# Side-chain changes in a minibinder against YjaB

A lone arginine stood among the acidic residues of the binding site on YjaB, a putative bacterial N-acetyltransferase. The site also offered a hydrophobic patch on its helices and a loop with backbone groups available for hydrogen bonding. All structures and outcomes described here were computed from modelled interfaces, and none was measured.

Target sequence: MTTSIRSSRPSDFPRTLDIWRSAVMATHDFLTVEDFAAIEEMVATQYLPQAELWIAADVGDIALGFMGMTGAQIDALFVHADARGGGVGRALVEHAAALHPVLTVDVNEQNASGAGFYASLGFETTGRSPVDDDGRPYPLLHLRRS

Starting binder, 84 residues: MDNLPPKELLKYVRALLLKIIEAAKKAGRKGAHDTAKVFLLDFIDALRAGEGSEEYEAIFYKHFGKDPTAVALFEEFKKEVNAQ

Folding the sequences together gives this model.
Amino acid sequence: MTTSIRSSRPSDFPRTLDIWRSAVMATHDFLTVEDFAAIEEMVATQYLPQAELWIAADVGDIALGFMGMTGAQIDALFVHADARGGGVGRALVEHAAALHPVLTVDVNEQNASGAGFYASLGFETTGRSPVDDDGRPYPLLHLRRS
Amino acid sequence: MDNLPPKELLKYVRALLLKIIEAAKKAGRKGAHDTAKVFLLDFIDALRAGEGSEEYEAIFYKHFGKDPTAVALFEEFKKEVNAQ
């Protein structure tokens, strides 16, 4: 599978929202309908329209995944559910690793596939929060790769 | 449904979905939670596009039309919302 990494363009939205929705539906079944709706609204209206992202795209320039970063922290990494298992997430993390020798990311403890993905790329758990950044009862694992 | 701002209508829709999920759980049926999330995405898209009650009703029946309990709850929901 050939994946190229590029900077996002405004035209990548709303495809980036489609990616987020499909990924979260596939990996975050622990979210209530209420929390899913609230997070989707924030992501759709506040985060993605203005986000500066790394886009993983296929040979036709169709976005398959995206990654947002603040310094060496991965803020968001989502792969379209139809593109899972094709190395898209790995390509994004390897791109981040070329920029920063030390990476951090938070992953929901209840998202076992996400935690396993990061573990397979050398991330180790360095801590845990019992709630997410908005105080919702979805614990976060704090991960670090060096 | 056209008589409420989108944010208020979404509050009523959320309450409806909780009732549908609870009714399905009580009946031992599975899948209502996932169906509710897929319905919610379609509903949010219609809301953001400025659609109206005809479109919202069509979306509801697309996902829940074969569930008589959900349909009954939706008919009560419509009466409640339209009385606002």

The starting binder faced the target mainly through helix 2. Its K37 lay against target M25, V33 and F36 and hydrogen-bonded to the backbone of target L31. Binder L40 met target A37, and binder L41 rested on target R21 and F36. Binder D45 formed a salt bridge with R21, while binder R48 paired with target E40 despite lying near the like charge of R21. From helix 1, binder I21 reached target V33. Each mutation was made on the running best, initially this design.

## Trial 1: V38K

As a result of V38K, predicted affinity toward the target rose. The valine on helix 2 had only grazed target M25, whereas lysine packed against it, probably because its longer hydrocarbon stem could span the gap. Binder K7 also gained a salt bridge with target E41. V38K was carried forward.

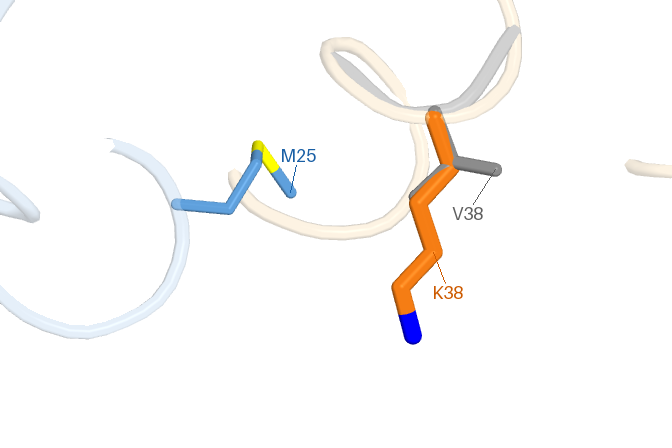
V38K beside target M25, with the old side chain in gray, the new one in orange and the target in blue. These views use one predicted model apiece and draw its polar contacts as dashes; a bond that most other predictions lack is treated as absent in the text.

## Trial 2: K37Q

K37Q was a large predicted regression from the running best. Lysine had rested on target M25 and F36 while bonding to the L31 backbone, and the glutamine variant could not be placed reliably. A shorter, neutral side chain may have been unable to do both jobs. K37 stayed.

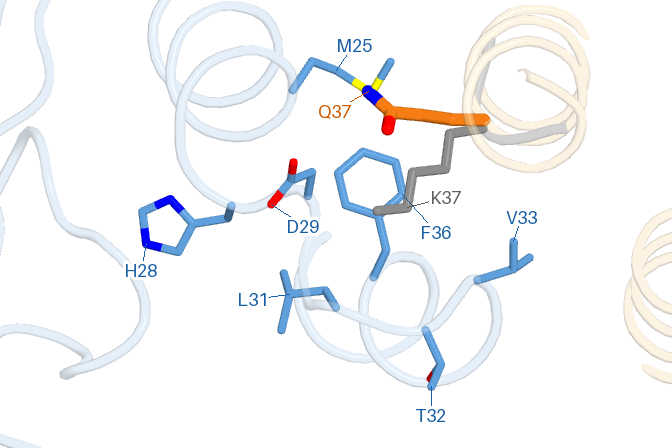
K37Q laid onto the earlier pose, near target M25, L31, V33 and F36.

## Trial 3: K78M

For K78M, predicted binding was about level with the running best. Neither residue at this helix 4 position kept steady contact with the target. Elsewhere, binder K7 lost its bridge to target E41 and binder I21 its packing on target V33, at no evident cost. The mutation was not kept.

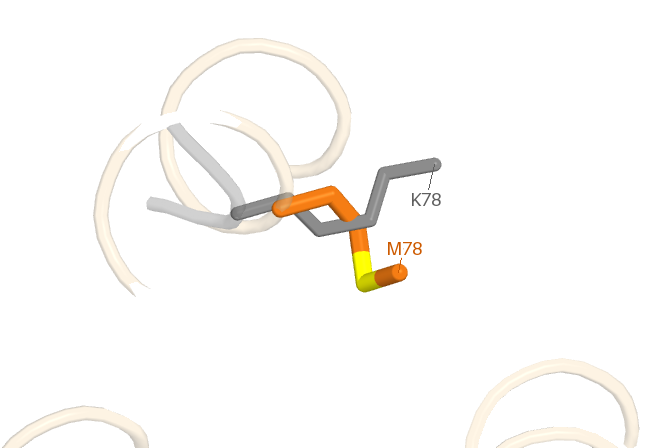
K78M, with no target residue close enough to be drawn.

## Trial 4: L41S

Variant L41S behaved in the model as a severely compromised binder. Leucine on helix 2 had covered target R21 and F36, and no dependable complex emerged with serine. Small and polar, serine presumably offered little to an aromatic ring or the stem of an arginine. L41 was retained.

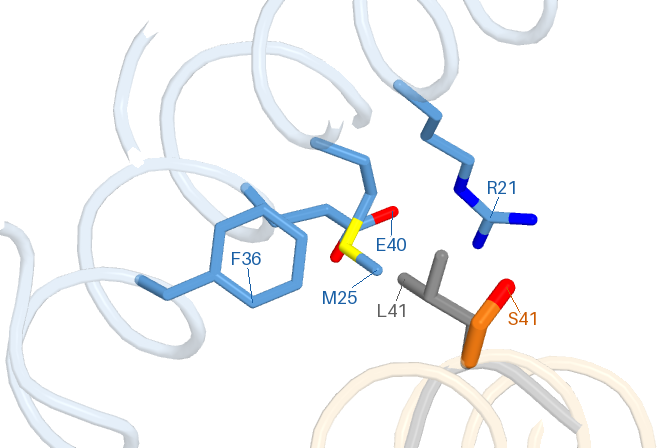
L41S laid onto the earlier pose, with target R21, M25, F36 and E40.

## Trial 5: H33F

The modelled interface after H33F was plausibly far less stable. Histidine on helix 2 had hydrogen-bonded to the backbone of target L31 and leaned on T32, while phenylalanine left the binder's placement uncertain. Its ring cannot donate a hydrogen bond, which may matter opposite this loop. The mutation was dropped.

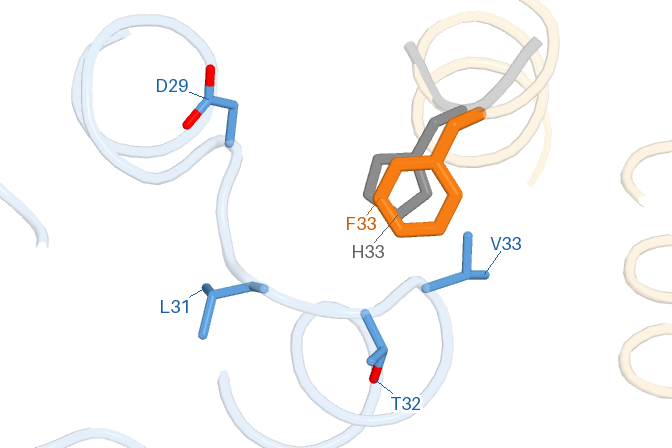
H33F beside target D29, L31, T32 and V33.

## Trial 6: R48N

With R48N, much of the predicted affinity was lost. Arginine on helix 2 had bridged to target E40, and the asparagine variant found no convincing fit. Reaching that glutamate with a positive charge apparently outweighed any repulsion from target R21. R48 stayed.

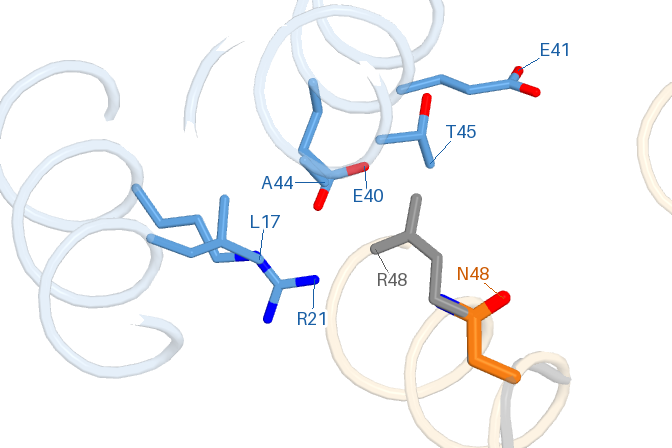
R48N laid onto the earlier pose, near target R21, E40 and E41.

## Trial 7: L40Y

L40Y marked a steep predicted decline from the running best. Leucine on helix 2 had sat against target A37, and the tyrosine variant had no trustworthy bound arrangement. The larger ring may have been hard to accommodate in this particular binder, though the contacts did not show why. The running best kept L40.

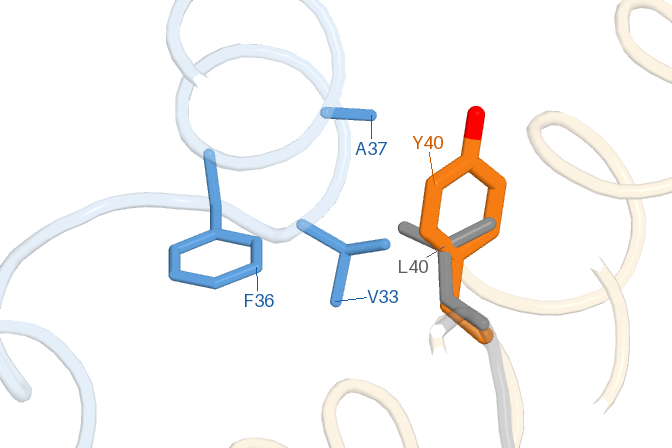
L40Y beside target V33, F36 and A37.

## Trial 8: R14W

For R14W, computed binding was greatly weakened relative to the running best. Arginine on helix 1 had packed against target A37, but with tryptophan the binder's position was unresolved. A broad, rigid ring system may have crowded the target helix. The mutation was set aside.

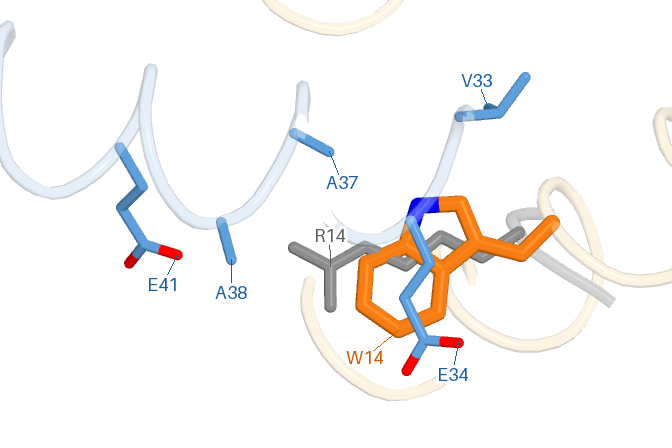
R14W near target V33, E34, A37, A38 and E41.

## Trial 9: D34K

Variant D34K behaved as an improved binder in the prediction. Aspartate on helix 2 had hardly reached target M25. Lysine packed on that methionine, hydrogen-bonded to its backbone and formed a salt bridge with target D29, although binder K7 lost its bridge to target E41. Reversing the charge likely suited the acidic loop, and D34K joined V38K in the running best.

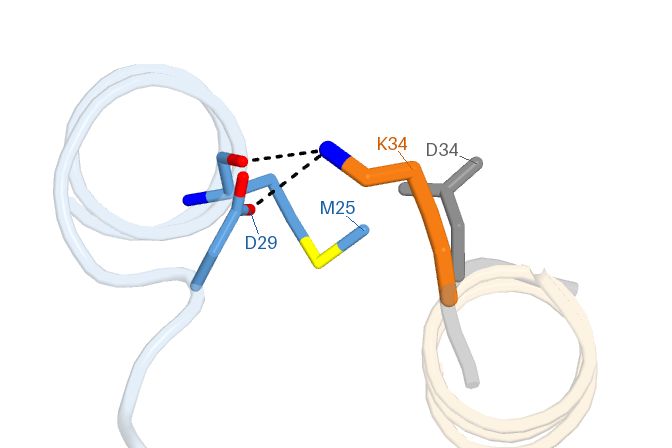
D34K beside target M25 and D29.

## Trial 10: L17V

After L17V, the modelled interface was plausibly less stable. Both residues at this helix 1 position merely brushed target V33, but binder L40 lost its packing on target A37. The effect may have been indirect, since valine is shorter and less favorable in a helix. L17 was retained.

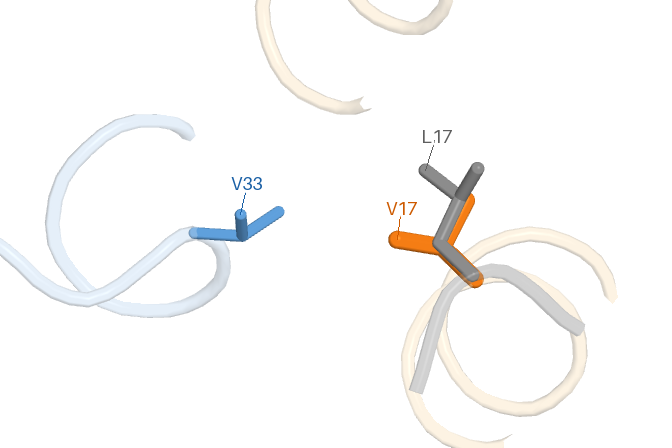
L17V beside target V33.

## Trial 11: K37R

As a result of K37R, predicted affinity fell sharply. Arginine kept the packing on target M25 and F36, bonded to the backbones of V24 and H28, and bridged to D29. However, it gave up lysine's contacts with target L31 and V33, and binder K34 lost its hydrogen bond to M25 and its bridge to D29. The larger charged group seemingly competed with its neighbor, so its new contacts came at a price. K37 stayed.

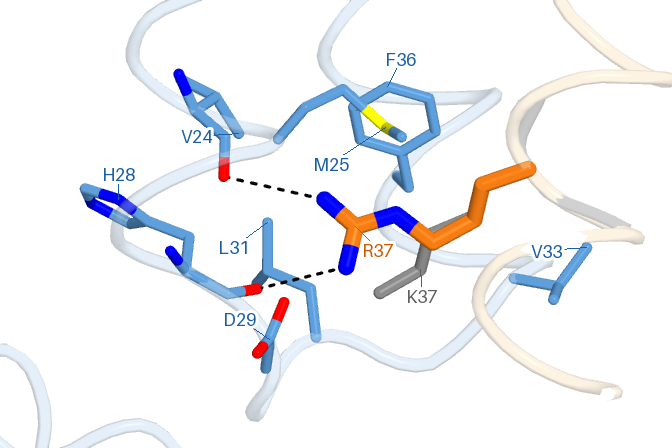
K37R among target V24, M25, H28, D29, L31, V33 and F36.

## Trial 12: H33K

H33K was a predicted improvement on the running best. In that design, histidine had only skimmed target D29 and V33. Lysine hydrogen-bonded to the backbones of target D29 and L31, while binder K34 lost its bond to the backbone of target M25. A flexible donor probably suited the loop's carbonyls, consistent with the poor showing of phenylalanine here. H33K was carried forward.

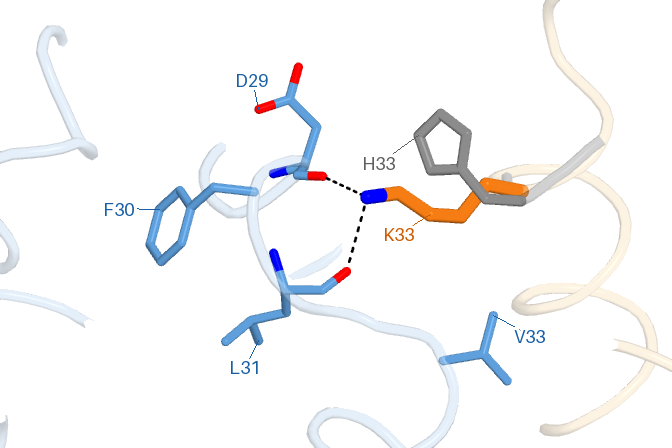
H33K beside target D29, F30, L31 and V33.

## Trial 13: D45N

For D45N, predicted binding was far weaker than for the running best. Aspartate on helix 2 had formed a salt bridge with target R21, and asparagine made only a hydrogen bond to it. Because the two side chains are nearly the same size, the comparison pointed to charge as the important property. D45 was retained.

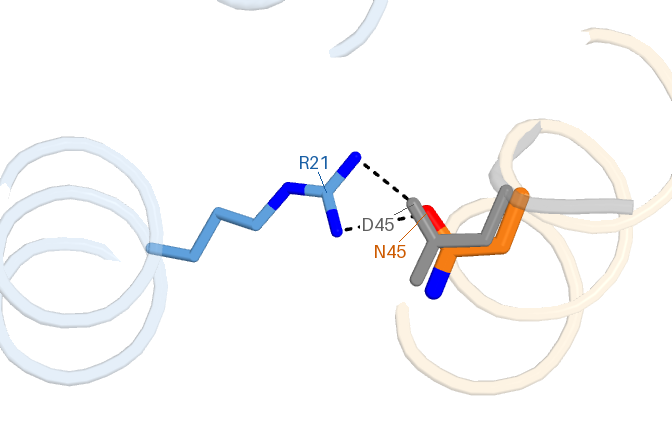
D45N beside target R21.

## Trial 14: R14L

Variant R14L was modelled as a better binder. Arginine on helix 1 had made only glancing contact with target A37 and A38 in the running best. Leucine settled against target V33 and E34, and binder L18 gained packing on V33. A moderately sized hydrophobic residue apparently fitted where tryptophan had not. R14L was kept.

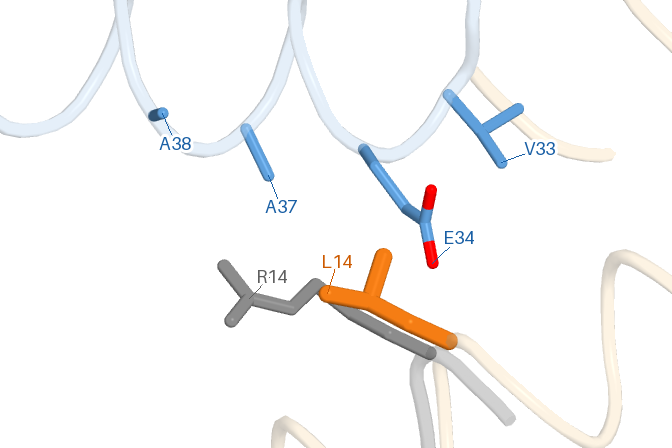
R14L near target V33, E34, A37 and A38.

## Trial 15: L40I

The computed interface after L40I was plausibly about as stable as before. Isoleucine exchanged leucine's contact with target A37 for packing on V33 and F36, while binder L18 lost its hold on V33. These hydrophobic gains and losses may have cancelled. The running best was unchanged.

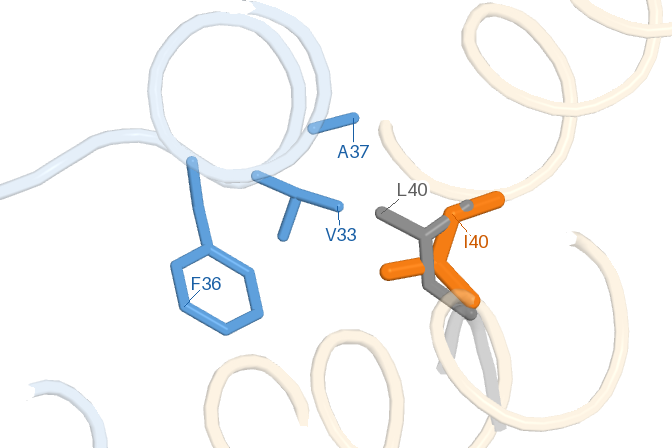
L40I beside target V33, F36 and A37.

## Trial 16: K37M

With K37M, predicted affinity dropped steeply. Lysine had contacted target M25, V33, F36 and the L31 backbone, whereas the methionine variant could not be positioned with confidence. Methionine resembles lysine's stem but lacks its charged tip, suggesting that hydrophobic packing alone was insufficient. K37 stayed.

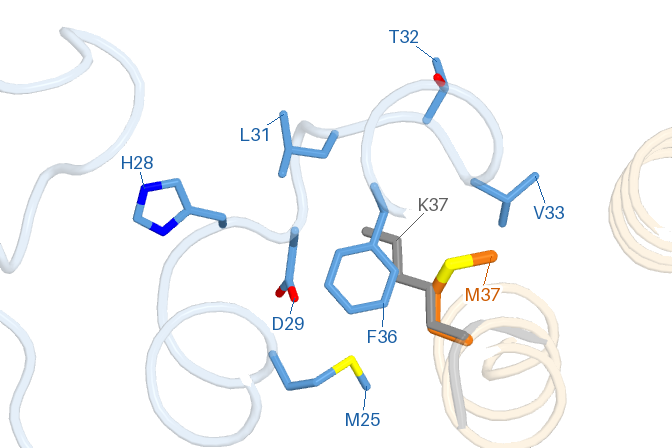
K37M laid onto the earlier pose, near target M25, L31, V33 and F36.

## Trial 17: L40Y

L40Y, made on the current running best, was a predicted improvement. Where leucine had met only target A37, tyrosine packed on F36, A37 and E40 and hydrogen-bonded to E40 and the A37 backbone. Binder L18 lost its packing on target V33, but the mutation was kept.

The same mutation had fared far worse in trial 7, before R14L/H33K/D34K were present. Those changes may have made room for the ring or steadied the binder around it, but no variant isolated which mattered.

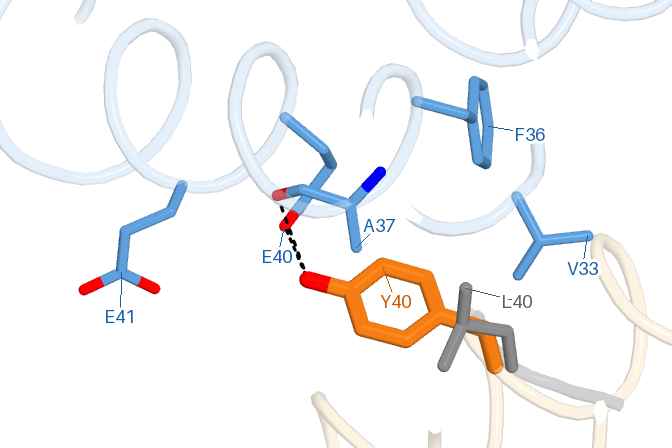
L40Y among target V33, F36, A37, E40 and E41.

## The overall best: R14L/H33K/D34K/V38K/L40Y

This design ranked far above the start in predicted binding, and its interface was modelled with confidence.

Final sequence: MDNLPPKELLKYVLALLLKIIEAAKKAGRKGAKKTAKKFYLDFIDALRAGEGSEEYEAIFYKHFGKDPTAVALFEEFKKEVNAQ

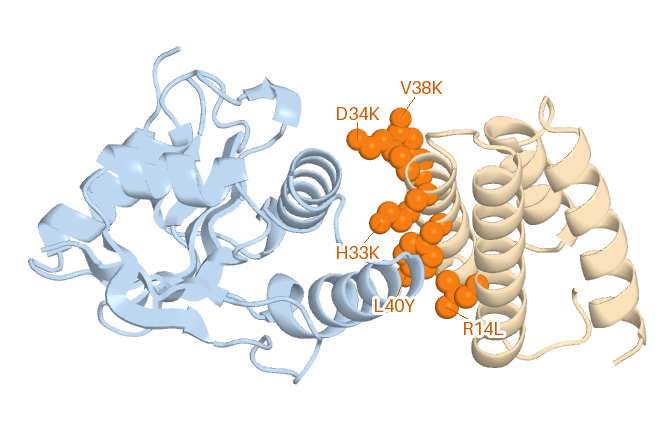
The final complex, with the target in pale blue, the binder in pale orange and the side chains of R14L/H33K/D34K/V38K/L40Y as orange spheres.

## What this target wants from a binder

The predictions favored an interface carried by binder helix 2. At its center, K37 laid a hydrocarbon stem across target M25, V33 and F36 and bonded to the L31 backbone, while binder L41 supplied hydrophobic bulk against target R21 and F36. Further along, they favored complementary charges, with binder D45 opposite target R21 and binder R48 opposite target E40 and E41.

Near target M25 and the D29 loop, the preferred residues were lysines at binder positions 33, 34 and 38, which between them offered reach, hydrogen bonds and positive charge. On helix 1, leucine was favored at positions 14 and 17. Tyrosine at binder position 40 added packing and hydrogen bonds, but helped only in the design carrying R14L/H33K/D34K.

The predictions argued against glutamine, methionine or even arginine at binder position 37, serine at 41, and neutral asparagine at 45 or 48. They also disfavored phenylalanine at 33, tryptophan at 14 and, less severely, valine at 17.